The target is a TlpA disulfide reductase family protein.

Target sequence: MRVLPDLSLRCLTSQEEVRLRDLGGRAMVVNLWATWCGPCRAEMPMLQAAHDDLGGQVAFLGVGTKDPSTVAGPFLEEVGVRYPQVVDPAAELLRATQVPGLPVTLFLAPDGEIVDQHIGRLDRDTLDELVAKILEDAASRH

Starting binder sequence: MSIEEKIEKLLEELSDKFSKLKVGSLKRKEKGKLKILYYATLYDKNGEPFIAFFSDDKEEALQDAYDFLKFEKQ

Here is the predicted structure of the unmutated complex.
């Protein structure tokens, strides 16, 4: 998968929809997760810390996957995640990755190209390496 | 040989990467009906959760975990 599929997903906290192909302008980390997913829960506080450390240089988007939306908000408060979230109750994005498990994390260049995909739990060192790769790729494209 | 036994054999062979697989489930309402989601969580060599596979069918979640482990063996 070289680019995000042509999907529109609803924002968790509003009635607005995000067309995934309209994402762009900054390097981006897209994290697919679910409330029942233990490995997702284990990594998400670290993802928030990295988001804070990067200071807007890299955008973060969470994708609540095959999960009742009524439990997503309390879960996000519990793990301390505050960056934007969309919901994917039919797991359409996960299906497009062809990965039958969670978490999955996509690393996007500013033009929306998927530079890397990580399957399973991330640690901070691996995240930093993959983020550096998308920032280096962004620099080369200019 | 059952899918569980096949998984245990692969975990023995891959013990430098993965330690165990645990099956869980949760109840959820879907259109007023109670439904069960099954999930299988794979743990790394340090006992930390690594990836979870899921399905409305328990055998499918286990099959997906098995297929992942087969791929990791190669």
């Amino acid at each position: 998968m070289r680019v995000l599929p042509d999907l529109s997903l609803r924002c968790l906290t509003s009635q607005e929809e995000v067309r995934l192909r309209d994402l762009g302008g900054r390097a981006m980390v897209v994290n697919l997760w679910a409330t029942w997913c233990g490995p997702c829960r284990a990594e998400m506080p670290m993802l928030q810390a990295a988001h804070d450390d990067l200071g807007g240089q890299v955008a973060f988007l969470g994708v609540g996957t095959k999960d009742p939306s009524t439990v997503a908000g309390p879960f996000l408060e519990e793990v301390g995640v505050r960056y934007p979230q969309v919901v994917d109750p039919a797991a359409e994005l996960l299906r497009a990755t062809q990965v039958p498990g969670l978490p999955v994390t996509l690393f996007l260049a500013p033009d929306g190209e998927i530079v890397d995909q990580h399957i399973g739990r991330l640690d901070r060192d691996t995240l930093d390496e993959l983020v550096a790769k998308i920032l280096e790729d962004a620099a080369s494209r200019h | 040989m059952s899918i569980e036994e096949k998984i245990e054999k692969l975990l023995e062979e891959l013990s430098d990467k993965f330690s165990k697989l645990k099956v869980g489930s949760l109840k959820r309402k879907e259109k007023g009906k109670l439904k069960i989601l099954y999930y299988a969580t794979l743990y790394d060599k340090n006992g930390e959760p690594f990836i979870a596979f899921f399905s409305d069918d328990k055998e499918e979640a286990l099959q997906d975990a098995y297929d992942f482990l087969k791929f990791e063996k190669q």

All structures and binding effects here are model predictions, so experiments might show something different.

## Mutant 1

What does F50E+A52L, in the binder's third strand, do to binding?

Prediction: Predicted affinity is far lower. In the starting design, F50 and A52 form backbone hydrogen bonds with target R121 and L102, and A52 rests against target P39. The mutant cannot be placed reliably on the target. Leucine may be too large for the space beside P39, though neither substitution is tested alone.

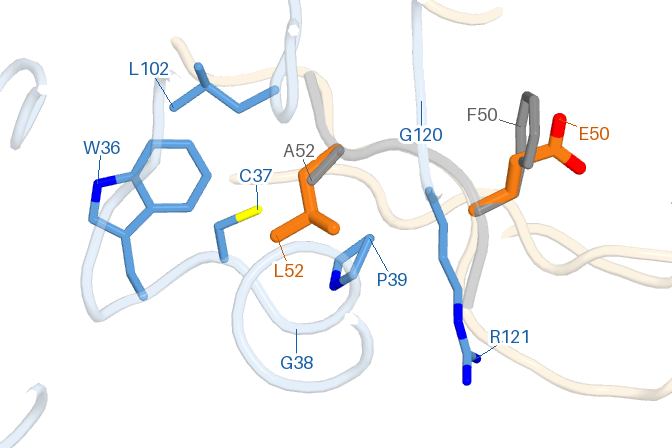
F50E+A52L is overlaid on the earlier pose near target P39, L102 and R121, with old side chains gray, new ones orange and target residues blue. Dashes in these pictures mark polar contacts in a single prediction; the discussion ignores those that don't recur across predictions.

## Mutant 2

How does E8Q+F50Y compare with the starting design?

Prediction: It comes out behind in the prediction. Binder position 8, in the first helix, has no lasting target contact with either residue. Y50 keeps the contacts of phenylalanine and adds a hydrogen bond to the backbone of target I119, so the contacts do not explain the decline.

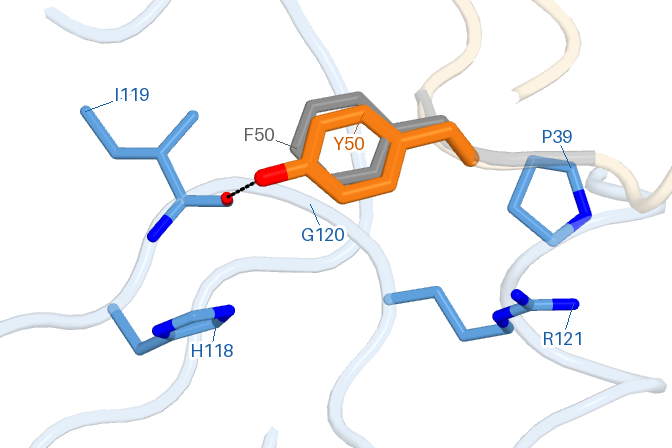
F50Y is shown with target I119, G120 and R121.

## Mutant 3

Does it matter if D56E lengthens an acidic side chain in a binder loop?

Prediction: The substitution is predicted to be harmful. D56 grazes target K66, whereas E56 has no stable partner on the target. The charge is unchanged, so the extra length may hold the carboxylate less favorably near the lysine.

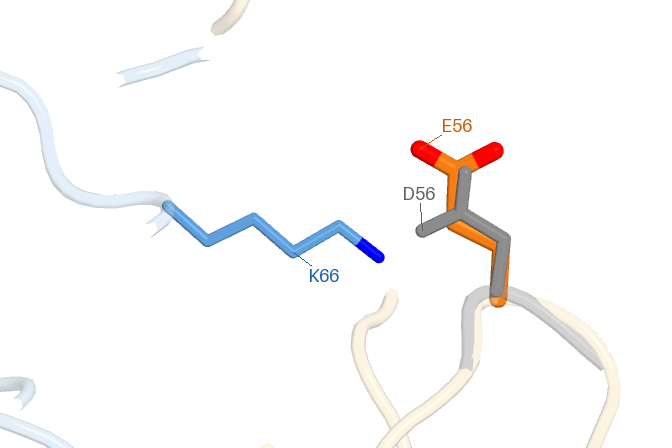
D56E is shown beside target K66.

## Mutant 4

What follows from L37F+F50Y, in the binder's second and third strands?

Prediction: Predicted affinity is about the same, and the starting design remains the current lead. Y50 again bonds to the backbone of target I119, and binder P49 gains a backbone hydrogen bond to target R121. However, F37 loses leucine's contact with target W36, and binder F54 no longer meets target L94 and L102. The gains and losses may cancel.

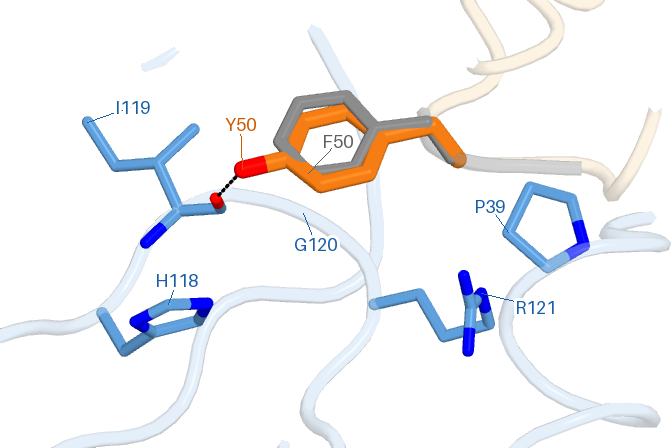
F50Y appears among target P39, I119, G120 and R121.

## Mutant 5

How does the binder fare when F50W+F68S enlarges one ring and removes another?

Prediction: It falls far behind in the prediction, with no dependable bound arrangement. Beforehand, F50 lies against target G120, and F68, in the second helix, brushes target I119. Tryptophan might crowd the strand pairing, or serine might weaken the binder's own packing; this mutant cannot distinguish the two.

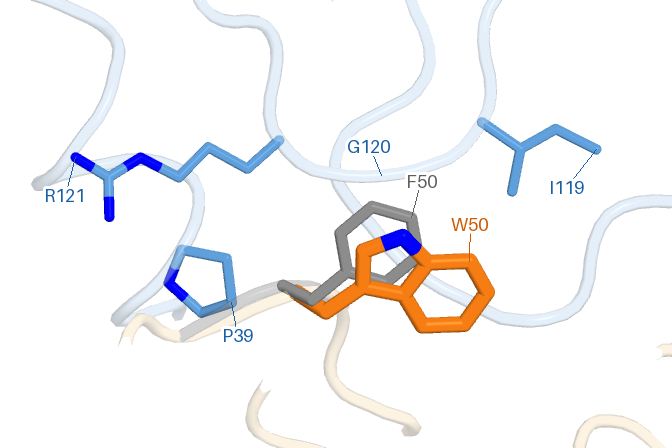
F50W is overlaid on the earlier pose near target I119, G120 and R121.

## Mutant 6

What is the effect of R28I+F54L, in the binder's first and third strands?

Prediction: Predicted affinity is lower. F54 reaches target W36, K66, L94 and L102, while the smaller leucine keeps only W36 and K66. Binder L37 also loses target W36, and I28 gives up arginine's marginal contact with K66. Reduced hydrophobic packing is a plausible cause.

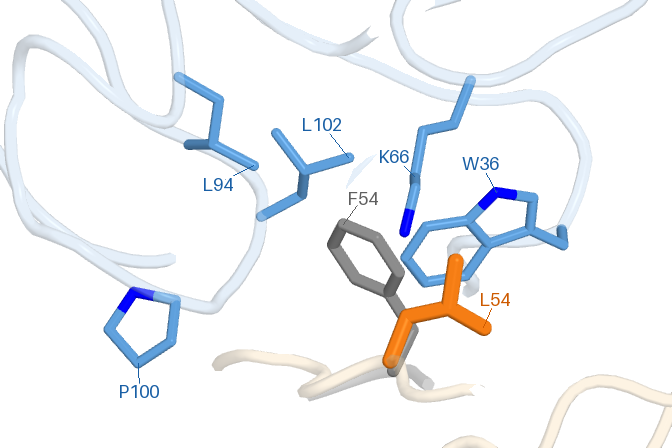
F54L is shown with target W36, K66, L94 and L102.

## Mutant 7

What does F54L do by itself?

Prediction: It is predicted to be very harmful, and no reliable complex emerges. This isolates binder F54 as important, probably because its broad ring spans a patch that leucine cannot cover. The contacts do not reveal why the loss is milder alongside R28I.

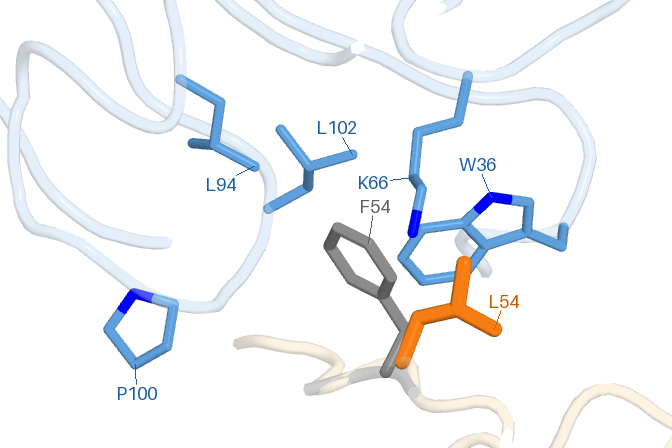
F54L appears amid target W36, K66, L94, P100 and L102.

## Mutant 8

Where does Y39H+F68W, which exchanges two binder rings, leave the design?

Prediction: The mutant comes out behind in the prediction. Y39, in the second strand, leans on target W36, but histidine does not hold that contact, and binder P49 loses target G38. W68 only skims target I119, as F68 does. The smaller, more polar histidine is therefore the likelier cause.

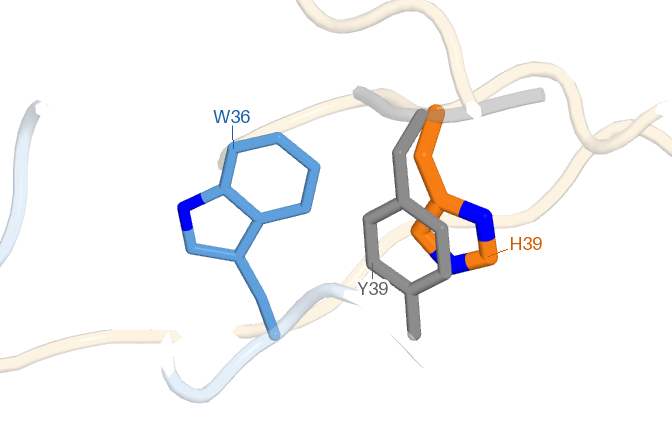
Y39H is shown next to target W36.

## Mutant 9

How does L37M+I51M, placing methionines in two binder strands, affect binding?

Prediction: The pair lowers predicted affinity. M37 still meets target W36, and M51 keeps target G101 and G120 while also reaching I119. The contacts offer no explanation, although replacing branched side chains with flexible ones may make the interface costlier to order.

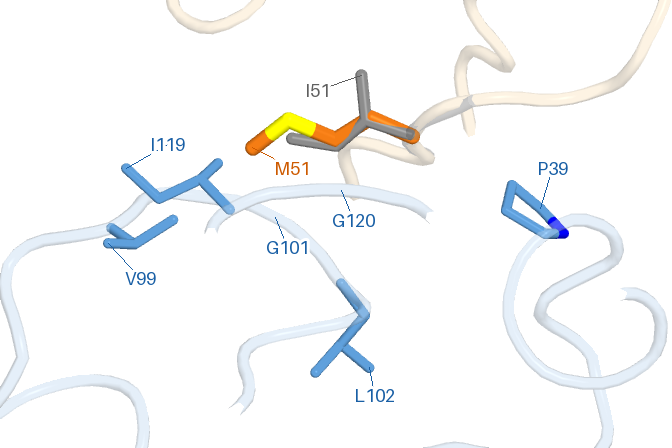
I51M is shown with target G101, I119 and G120.

## Mutant 10

What happens with K31N+Y39Q+E48K in the binder?

Prediction: Predicted affinity is much lower, and the mutant has no trustworthy placement. The substitutions remove the Y39 ring from target W36 and the E48 salt bridge to target R121; loop residue K31 has no regular contact to lose. A cost from losing the ring would agree with mutant 8, but the effects are not separated.

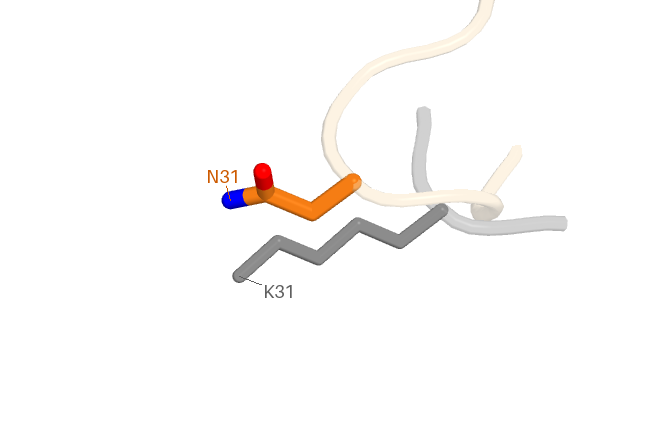
K31N is overlaid on the earlier pose, with no target residue close enough to draw.

## Mutant 11

What does K31D, a charge reversal in a binder loop, do?

Prediction: It is predicted to be helpful, and the mutant becomes the current lead. Neither lysine nor aspartate holds a target contact here. Elsewhere, binder P49 gains a backbone hydrogen bond to target R121, while binder E48 loses its salt bridge to that residue. The benefit seems indirect, perhaps arising from loop shape or overall charge.

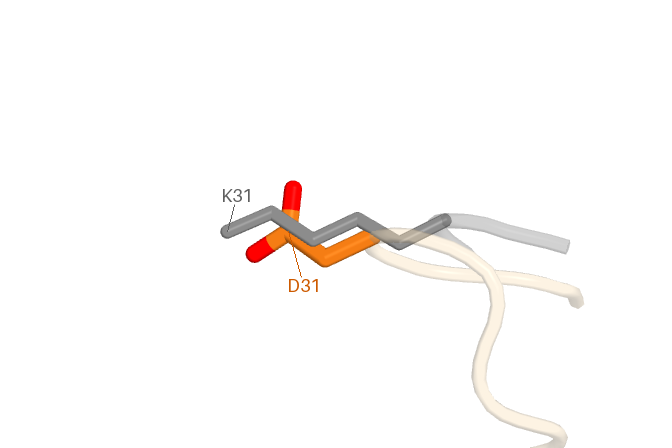
K31D is shown with no target residue within drawing range.

## Mutant 12

With K31D in place, what does R28M+E48K do?

Prediction: Predicted affinity is higher, and both substitutions are kept. R28 puts a positive charge near target K66, whereas neutral methionine nestles against K66 and target P68. Binder E30 also gains a salt bridge to K66. In the loop, E48's faint contact with target R121 gives way to a backbone hydrogen bond from K48. Relief of repulsion may contribute, but neither substitution can take sole credit.

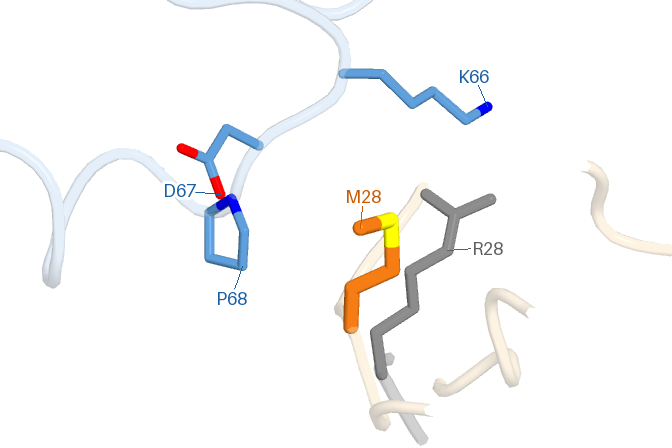
R28M is shown beside target K66, D67 and P68.

## Mutant 13

How does the current lead respond to L37R+F53W?

Prediction: The combination is predicted to be harmful. L37 lies against target W36 and K66, and arginine trades that packing for a like charge near K66. The binder's E30 salt bridge disappears, as do its F54 contacts with target L94 and L102. W53 keeps target P100 and adds G101, so the trouble more likely comes from R37.

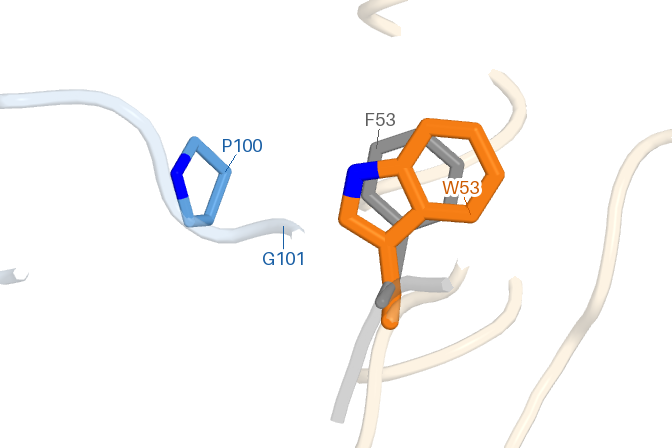
F53W is shown with target P100 and G101.

## Mutant 14

What if D64I+D67N removes two negative charges from the binder's second helix?

Prediction: The mutant comes out ahead in the prediction and is carried forward. Position 64 touches target P100 before and after, and isoleucine plausibly suits the nonpolar proline ring better than aspartate does. Binder position 67 forms no persistent contact either way. The gain comes despite binder F54 losing target L102.

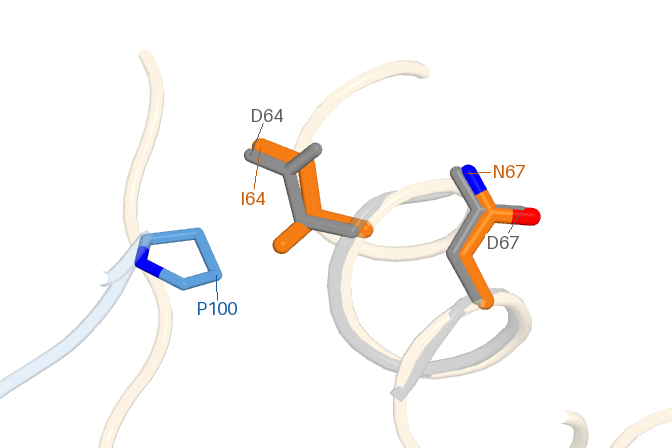
D64I+D67N is shown with target P100.

## Mutant 15

What results from K29E+A61V+F71K, in the binder's first strand and second helix?

Prediction: Predicted affinity is higher, making this the current lead. None of these positions engages the target steadily, before or after. Binder A52 gains contact with target C37, while binder T41 loses target P39. These shifts do not clearly explain the gain, which may reflect the binder's internal packing or charge.

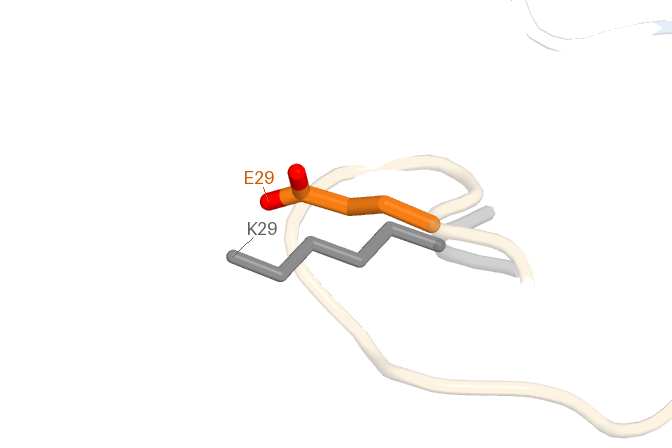
K29E is shown, with no target residue near enough to include.

## Mutant 16

How does E30R+K48R+D56T compare with the current lead?

Prediction: It ends up behind in the prediction. E30 and D56 each lightly touch target K66; R30 instead brings a positive charge close, and T56 loses touch. R48 keeps the backbone hydrogen bond to target R121 but sets a like charge beside it. Binder L37 and A52 also lose target K66 and C37, respectively. Repulsion is a reasonable explanation.

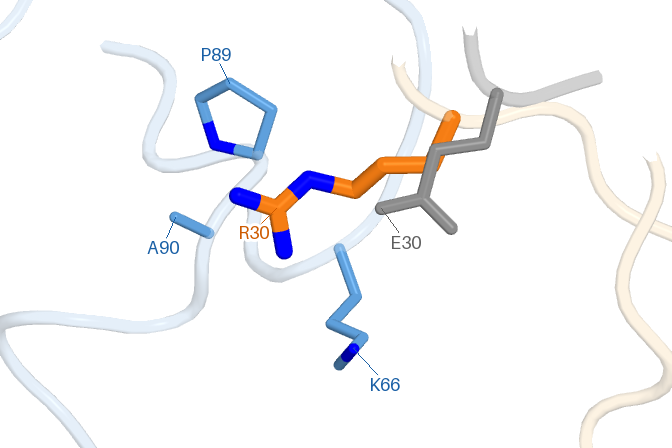
E30R is shown with target K66, P89 and A90.

## Mutant 17

What happens when Y39V+F50E replaces two aromatic residues in the binder's strands?

Prediction: The pair is predicted to be harmless, with no clear gain, and is not kept. V39 still contacts target W36, suggesting that a nonpolar side chain can suffice there. E50 loses the packing on target G120, but keeps the backbone bond to R121 and adds a salt bridge to it. This points toward A52L as the problem in mutant 1, although the surrounding sequence differs.

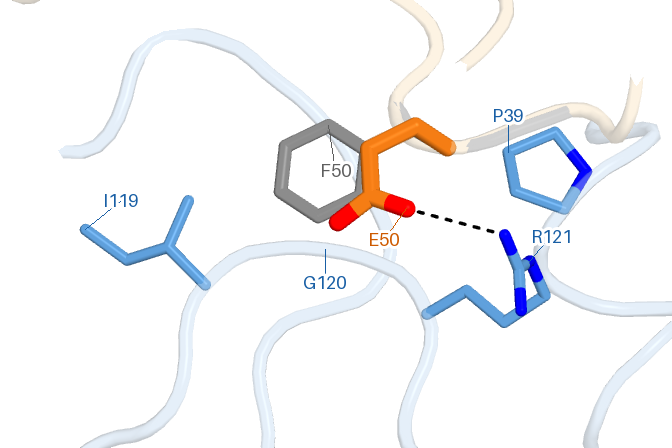
F50E is shown near target I119, G120 and R121.

## Mutant 18

What does F68W alone do in the binder's second helix?

Prediction: Predicted affinity is essentially unchanged, so the current lead stays. F68 now just grazes target P100, while tryptophan settles against target I119 without evident benefit. This tolerance fits Y39H being the costly part of mutant 8, though that mutant has a different background.

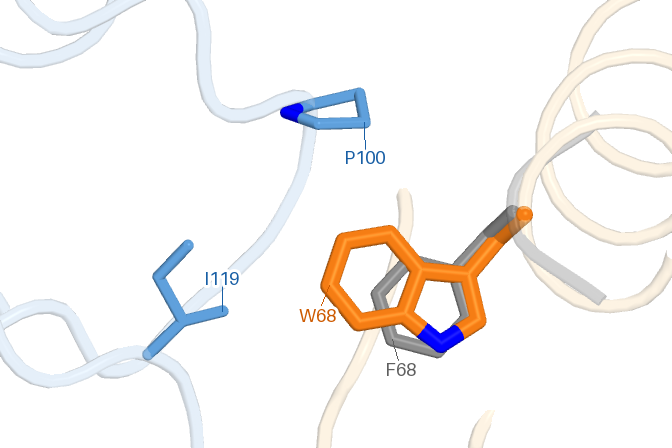
F68W is shown with target P100 and I119.

## What the target wants

The best design overall is mutant 15, which carries R28M+K29E+K31D+E48K+A61V+D64I+D67N+F71K. It comes out far ahead of the start in the prediction, with a confidently modelled interface.

Final binder sequence: MSIEEKIEKLLEELSDKFSKLKVGSLKMEEDGKLKILYYATLYDKNGKPFIAFFSDDKEEVLQIAYNFLKKEKQ

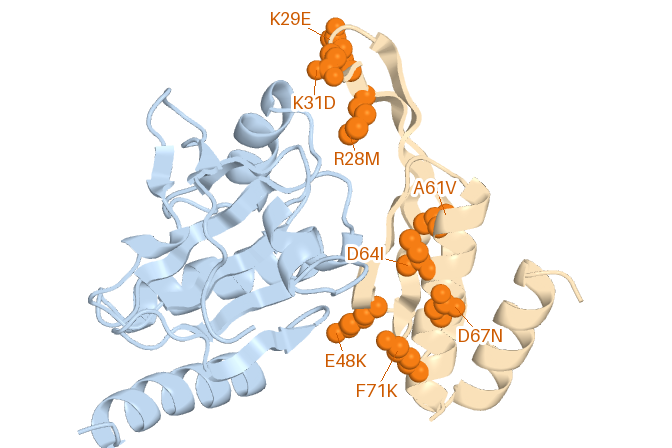
The final complex shows the target in pale blue and the binder in pale orange, with side chains that differ from the start as orange spheres.

The predictions favor a binder strand that pairs with the target backbone, joining binder position 50 to target R121 and position 52 to target L102. Alanine seems the safer choice at 52, close to target C37 and P39. Position 50 accepts phenylalanine and, in some combinations, tyrosine or glutamate, while the mutant containing tryptophan fares badly. Target R121 is also held by backbone hydrogen bonds involving binder K48 and P49 and a salt bridge from binder D44.

Around this strand, the predictions favor nonpolar packing. Binder F54 has the clearest support, with its ring against target W36, K66 and L94. Binder L26, L37 and Y39 also cover W36, and valine is tolerated at 39 alongside F50E. Binder I51 meets target G101, F53 and I64 meet target P100, and M28 meets target P68. Away from the interface, aspartate is preferred to lysine at binder position 31.

The predictions argue against shrinking F54 to leucine or lengthening D56 to glutamate. With less certainty, because the substitutions come in groups, they also disfavor histidine or glutamine at binder position 39, bulk at 52, and arginines facing target K66 or R121.